# Side-chain changes in an antibody Fv against cytochrome b-c1 complex subunit 7

The target is cytochrome b-c1 complex subunit 7 from Neoptera, possibly a single domain of it: MPIMKALASNVAVRRWAYNLSGFNKFGLHHDDVLQENDDVKEALRRLPAHKVDERSFRIIRAMQLSLQKIELPKEQWTKFEEDDRYLKPYLEEVIKEREEKEYWEKNYY

The starting design is an antibody Fv: VH: EVQLLESGPGLVKPSQTLSLTCTVSGGSSSYILNFESWIRQHPGKGLEWIGYIINGGITAYNPSLKSRVAMSVDTSKNQFSLTLSSVTAADTAVYYCARRALLSKQRWIWGQGTLVTVSS VL: DIQMTQSPSSLSASVGDRVTIACRASQSISNVLNWYQQKPGKAPKLLIYAASNLQSGVPSRFSGSGSGTDFTLTISSVRPEDFATYFCQQLYNLPFTFGQGTKVDIK

The two are predicted to dock like this:
Amino acid sequence: MPIMKALASNVAVRRWAYNLSGFNKFGLHHDDVLQENDDVKEALRRLPAHKVDERSFRIIRAMQLSLQKIELPKEQWTKFEEDDRYLKPYLEEVIKEREEKEYWEKNYY
Amino acid sequence: EVQLLESGPGLVKPSQTLSLTCTVSGGSSSYILNFESWIRQHPGKGLEWIGYIINGGITAYNPSLKSRVAMSVDTSKNQFSLTLSSVTAADTAVYYCARRALLSKQRWIWGQGTLVTVSS
Amino acid sequence: DIQMTQSPSSLSASVGDRVTIACRASQSISNVLNWYQQKPGKAPKLLIYAASNLQSGVPSRFSGSGSGTDFTLTISSVRPEDFATYFCQQLYNLPFTFGQGTKVDIK
């Protein structure tokens, strides 16, 4: 696994794989396309209003581009280095809180 | 292959709330934007778009229905739902759910439809 | 709301005929138009998206053209399974409106 780990840590390889994902060609960030389980939904509920508005704009724009069967110009694709993981801190907090609640509910009784 | 199935009561009394659920089966991805819609078709008439819901609760509704309609998603059950309040006979229609995932090669997929009759 | 008007409302065709259905938008919708086929008792089935793109699994005898306000669905050689009602839908602006439908009957 050391060779595979070294390849996965190579920034050029990760950037290349990022551009194969497809969502960045519509101007989306990684956290825009997370599968919505209960933790993600709660994290989104906590998101500040301006981040919600920015996310909504990106998603609506992506929908329109897809309906037209076009991508953004390549210079406007979300760049790997500029991808904003805006939901990550909220999601980590939600998960931590849920796991703590489950621990107390299980062990309190 | 993704499949959609509508469920709910076929008969609703006037002034009550119509509630429908669409169950999505098949298909999966770690990164999915799901555009989920309801459309209705009045007897012998055309199709009317009711609204959509996207990931995170982004909704848009037909202005003709906006005050009476709400949509929601239950990802744990792979379901999305429609409620339409204060129904009248004019709401009698076949109700269809439809879904599209942004990055899927599958475009809009429709359910089979369910007839809802509003009658005393 | 963007009004979508289809013509004709109905037509009769024999197997092998070329069928053309028009859809006109009350304002420009770029190319953001879908065509659907609906058979009695069934849900609409997507044929064409973004005005001219054939949905996977749809026979090549179906084609779409147009941009702006005027759009056309063409069946180059009608088959028995093509007798149905056809709808256009714009997805350019909310609410996403449909044409009133064109019924294609067997002669």

Binder residues carry the prefix H: or L: for the heavy or light chain, and target residues carry none. Numbering is sequential along each chain. All structures and binding outcomes described here are predicted, and none has been measured.

The site is mostly helical. In the starting model, the heavy-chain loops cover a hydrophobic surface that includes F23, F26, L28, V33, I59 and M63, with hydrogen bonds to nearby E36, R55 and S66. The light chain meets L67, Q68 and K69. Each design is made from, and compared with, the best so far, called the incumbent.

1. H:S29N/H:S30R replaces two CDR-H1 serines that only graze Q35. The design ranks level with the incumbent and is set aside. The new side chains also merely skim Q35, suggesting that these positions are too peripheral for the extra length or charge to count.

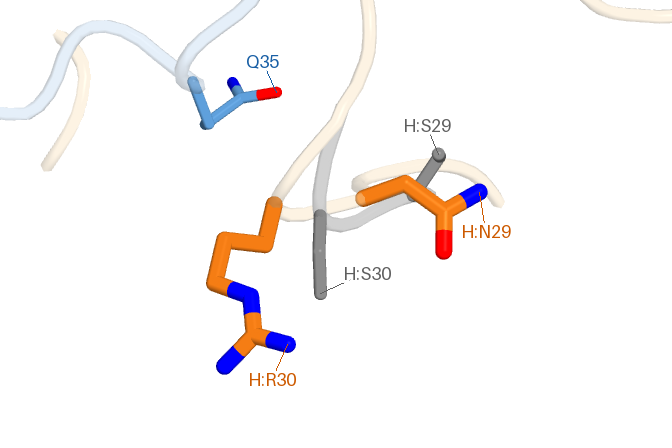
H:S29N/H:S30R beside Q35, with old side chains in gray, new ones in orange and the target residue in blue. Here and below, any dashes link polar atoms that lie close in one sampled model; only those that persist from model to model count as bonds in the text.

2. H:L103F enlarges a CDR-H3 leucine that rests against G22, F23 and F26. Predicted binding is essentially unchanged, and the leucine stays. Phenylalanine meets the same residues, while H:L102 gains contact with S66. In this setting the aromatic patch appears to accept the ring without rewarding it.

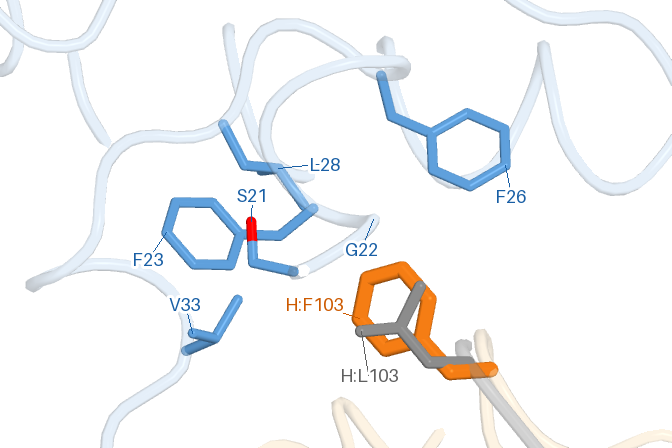
H:L103F with S21, G22, F23, F26, L28 and V33.

3. H:Y31L alters a CDR-H1 tyrosine that has no consistent target contact. The ranking hardly moves, so the incumbent stands. The leucine brushes Q35, and framework residue H:T75 loses its packing against E36. Neither side chain at H:31 seems to contribute much in this background.

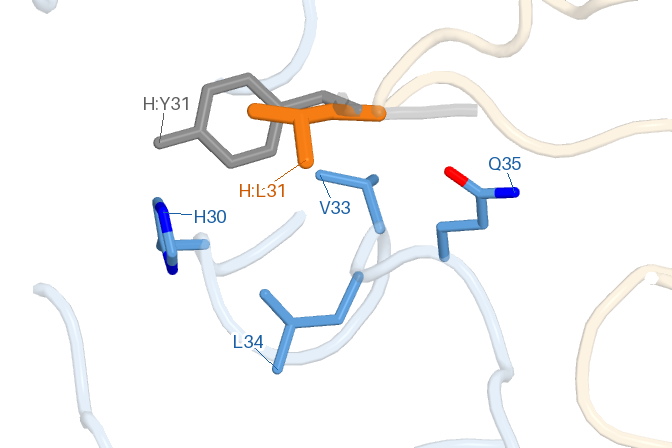
H:Y31L with H30, V33, L34 and Q35 of the target.

4. H:N55P changes a CDR-H2 asparagine that lies against E36 and forms a backbone hydrogen bond to R55. The change is predicted to impair binding and is dropped. Proline keeps the bond but not the E36 contact, and H:I58 parts from I59. Its restricted backbone may shift the loop's fit against the helix.

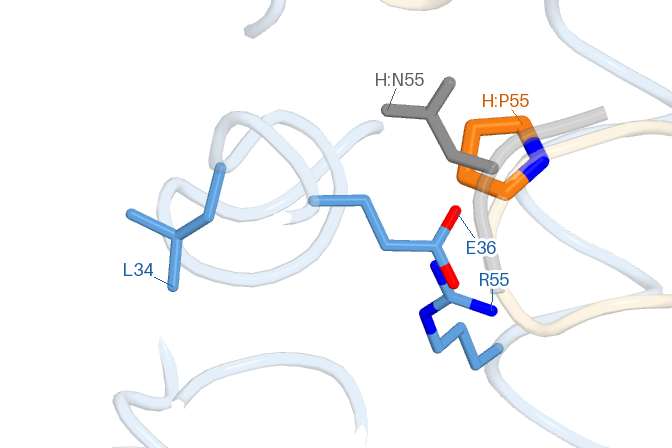
H:N55P with L34, E36 and R55.

5. L:A50I/L:Y92D replaces a CDR-L2 alanine in faint contact with L67, Q68 and K69, and a CDR-L3 tyrosine that just reaches Q64. This design ranks worse, and neither change is kept. Isoleucine settles against Q68 and K69, while aspartate only skirts Q64 and Q68. Some packing is gained elsewhere, but H:G56 loses its backbone hydrogen bond to E36, H:T75 its packing there, and H:L102 its contact with A62. Added light-chain bulk might tilt the Fv, although the aspartate could equally be responsible.

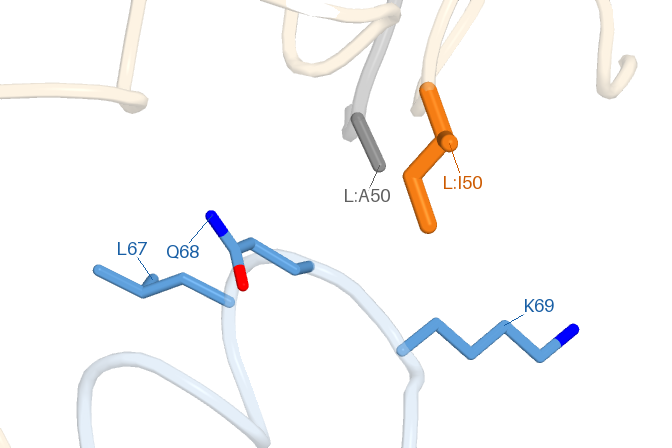
L:A50I with L67, Q68 and K69.

6. H:I54L/H:Q106E changes a CDR-H2 isoleucine that touches I59 and a CDR-H3 glutamine with no stable target partner. The pair is predicted to improve binding, and the design becomes the incumbent. H:L54 spans I59 and M63, and H:L102 moves from A62 to M63 and S66. The H:N55 contact with E36 and the H:R100 hydrogen bond to S66 disappear. Fuller burial of M63 is a plausible cause of the gain. H:E106 makes no lasting contact, but its contribution cannot be separated from the leucine's.

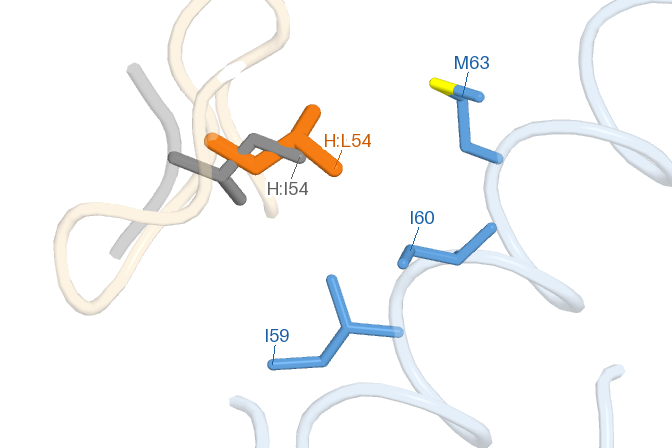
H:I54L with I59, I60 and M63.

7. H:G57R adds a long, charged side chain at a CDR-H2 glycine that does not reliably touch the target. The design ranks about the same and is not adopted. Arginine forms a salt bridge with E36 and contacts L44, but it approaches the like-charged R55, and the backbone bond from H:G56 to E36 is lost. These gains and costs probably cancel.

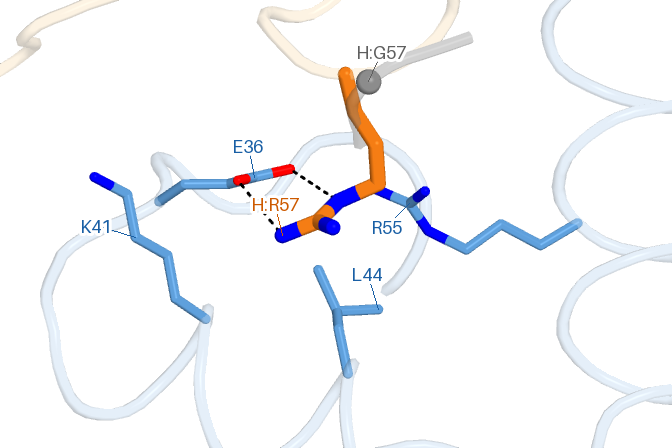
H:G57R with E36, K41, L44 and R55.

8. H:W108R replaces a CDR-H3 tryptophan that leans on L67. The predicted effect on binding is neutral, and tryptophan is retained. Arginine finds no regular partner on the target. The lost contact may be dispensable because L:V32 and L:L91 also cover L67.

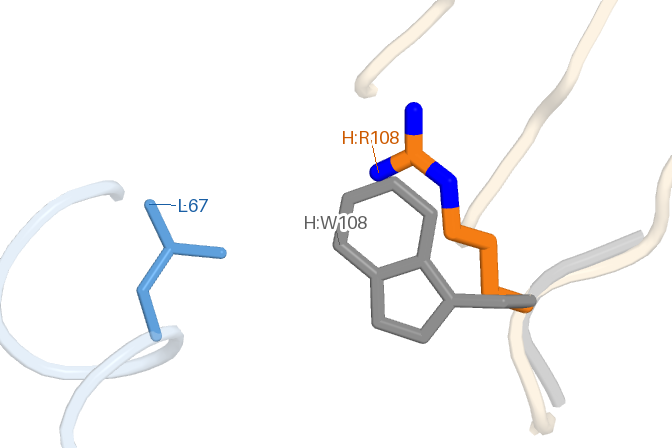
H:W108R with L67.

9. H:L33K/H:I58V changes a CDR-H1 leucine, which in the incumbent contacts I59, and a CDR-H2 isoleucine lying across S56, I59 and I60. The design ranks far worse and is discarded. The Fv cannot be placed reliably on the target, so its new contacts are unknown. A charge on this hydrophobic surface is probably costly, and the shorter valine may weaken packing, but neither effect is isolated.

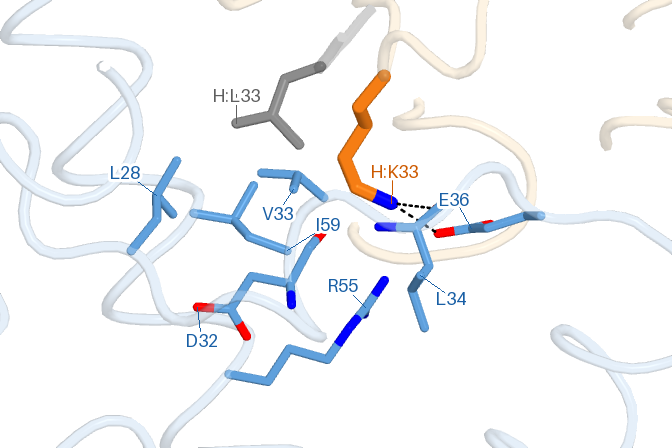
H:L33K with L28, D32, V33, L34, E36, R55 and I59.

10. H:L33W/H:R100S replaces the same leucine over I59, together with a CDR-H3 arginine now only lightly touching S66 and L67. The combination is predicted to impair binding severely, leaving the incumbent in place. Again the model gives no trustworthy arrangement of the complex. The indole may be too bulky, though removing the arginine could also unsettle CDR-H3.

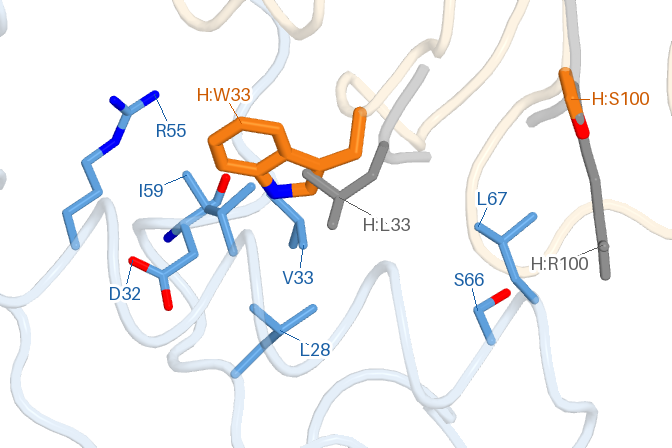
H:L33W/H:R100S with L28, D32, V33, R55, I59, S66 and L67.

11. H:L33I exchanges the leucine on I59 for its isomer. This design ranks better and takes over as incumbent. Isoleucine keeps I59 and also reaches L28 and A62. Because size and hydrophobicity are nearly unchanged, the benefit probably comes from shape, with branching at the β-carbon fitting the space between these residues more closely.

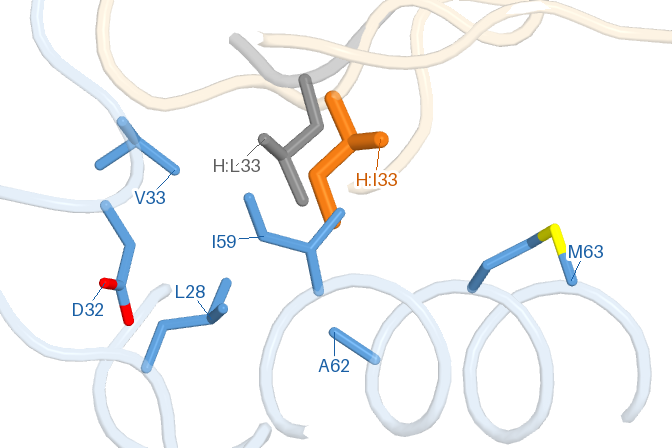
H:L33I with L28, D32, V33, I59, A62 and M63.

12. H:L103F/L:S30R changes the CDR-H3 leucine, now against F23 and F26, and a CDR-L1 serine at the fringe of Q68. The result ranks worse and is not carried forward. L:R30 hydrogen-bonds to Q68, L:A50 also gains contact there, and H:R100 regains its bond to S66. The phenylalanine extends to L28, while H:I33 trades A62 for V33. Disturbed hydrophobic packing may outweigh the added polar contacts.

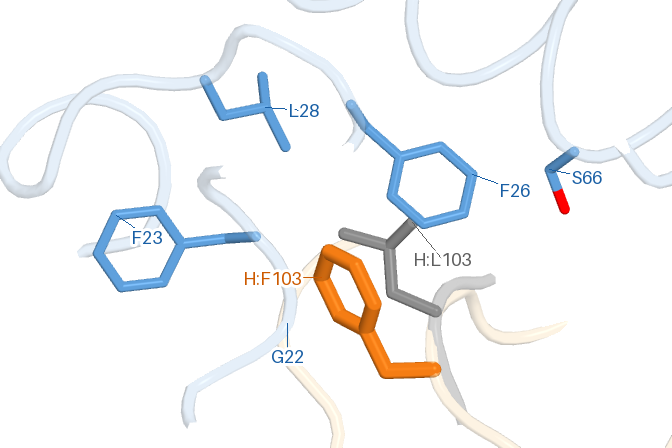
H:L103F with G22, F23, F26, L28 and S66.

13. H:L103F alone replaces that leucine on F23 and F26. It is predicted to impair binding greatly, and the incumbent holds. The ring leaves F23 and contacts F26, L28 and A62, while H:I33 again exchanges A62 for V33. Since the same change is neutral in design 2, its cost depends on the background, plausibly because the ring now competes with H:I33 for space. The smaller loss in design 12 suggests that L:S30R partly compensates there.

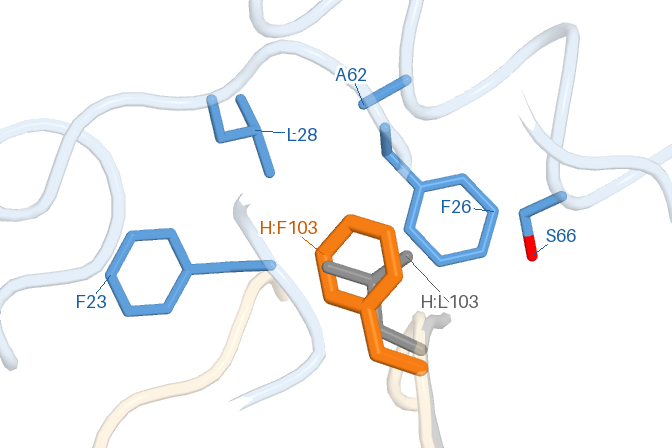
H:L103F with F23, F26, L28, A62 and S66.

14. H:G57R is applied to the present incumbent, where the glycine still lacks a consistent contact. The design ranks far worse, so glycine remains. Arginine only grazes R55 and forms no salt bridge with E36. H:L54 and H:N55 gain contacts with I60 and I59 respectively, but H:G56 loses its bond to E36, H:W108 leaves L67, and H:I33 slips from A62 to V33. The contrast with design 7 may arise because no salt bridge offsets the disruption.

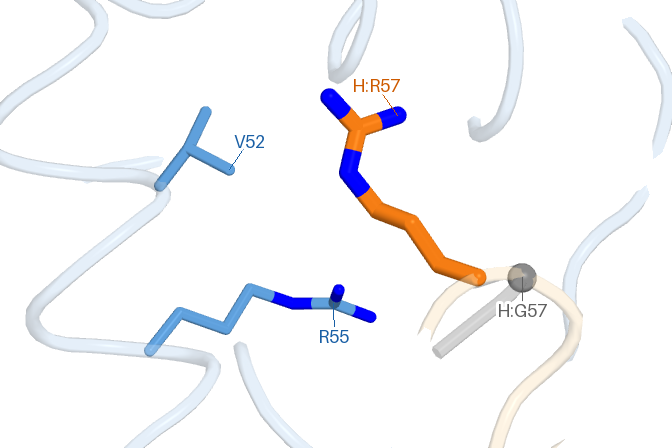
H:G57R with V52 and R55.

15. H:I33W substitutes tryptophan for the isoleucine seated among L28, I59 and A62. The change is predicted to impair binding sharply and is rejected. Tryptophan contacts V33 and I59 but gives up L28 and A62. The broad ring probably cannot fit where isoleucine does, which is also consistent with design 10.

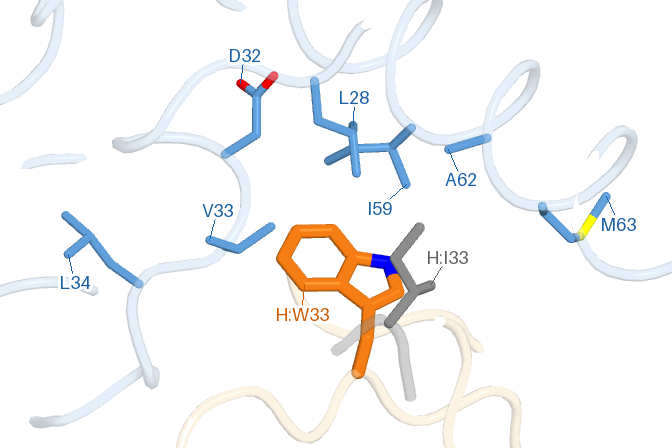
H:I33W with L28, D32, V33, L34, I59, A62 and M63.

The best design overall is design 11, which carries H:L33I/H:I54L/H:Q106E. It ranks far better than the start, and its interface is predicted with confidence.

Its sequence is: VH: EVQLLESGPGLVKPSQTLSLTCTVSGGSSSYIINFESWIRQHPGKGLEWIGYILNGGITAYNPSLKSRVAMSVDTSKNQFSLTLSSVTAADTAVYYCARRALLSKERWIWGQGTLVTVSS VL: DIQMTQSPSSLSASVGDRVTIACRASQSISNVLNWYQQKPGKAPKLLIYAASNLQSGVPSRFSGSGSGTDFTLTISSVRPEDFATYFCQQLYNLPFTFGQGTKVDIK

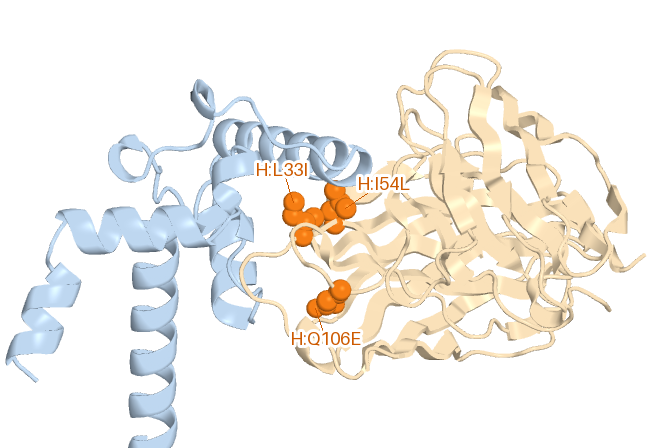
The whole final complex, with the target in pale blue, the binder in pale orange and the side chains changed by H:L33I/H:I54L/H:Q106E as orange spheres.

The predictions favor a binder that fits the target's hydrophobic surface closely, mainly with medium-sized aliphatic side chains. The clearest preference is for isoleucine at H:33, between L28, I59 and A62. Leucine at H:54, tested only alongside H:Q106E, bridges I59 and M63, and leucine at H:103 suits F23 and F26. H:I58 covers S56, I59 and I60, while H:L102 and the aromatic H:F35 and H:Y52 surround M63. H:Y31, though replaceable in the starting design, meets target residues F23, H30 and V33 in the final model. At one edge, H:G56 and H:T75 hydrogen-bond to E36. At the other, the aliphatic L:V32 and L:L91 cover L67, L:N31 bonds to the Q68 backbone, and L:Y49 and L:N53 meet K69. Most of these supporting residues are never varied, so their importance is inferred from contacts alone.

The predictions disfavor tryptophan at H:33 and proline at H:55 and, in the final background, phenylalanine at H:103 and arginine at H:57. Lysine at H:33 is suspect, although tested only with H:I58V, and the pair L:A50I/L:Y92D is also unfavorable. New salt bridges and hydrogen bonds at the rim yield no better design here, so the models favor adjusting the shape of the side chains around I59 and M63 over adding bulk or polar contacts.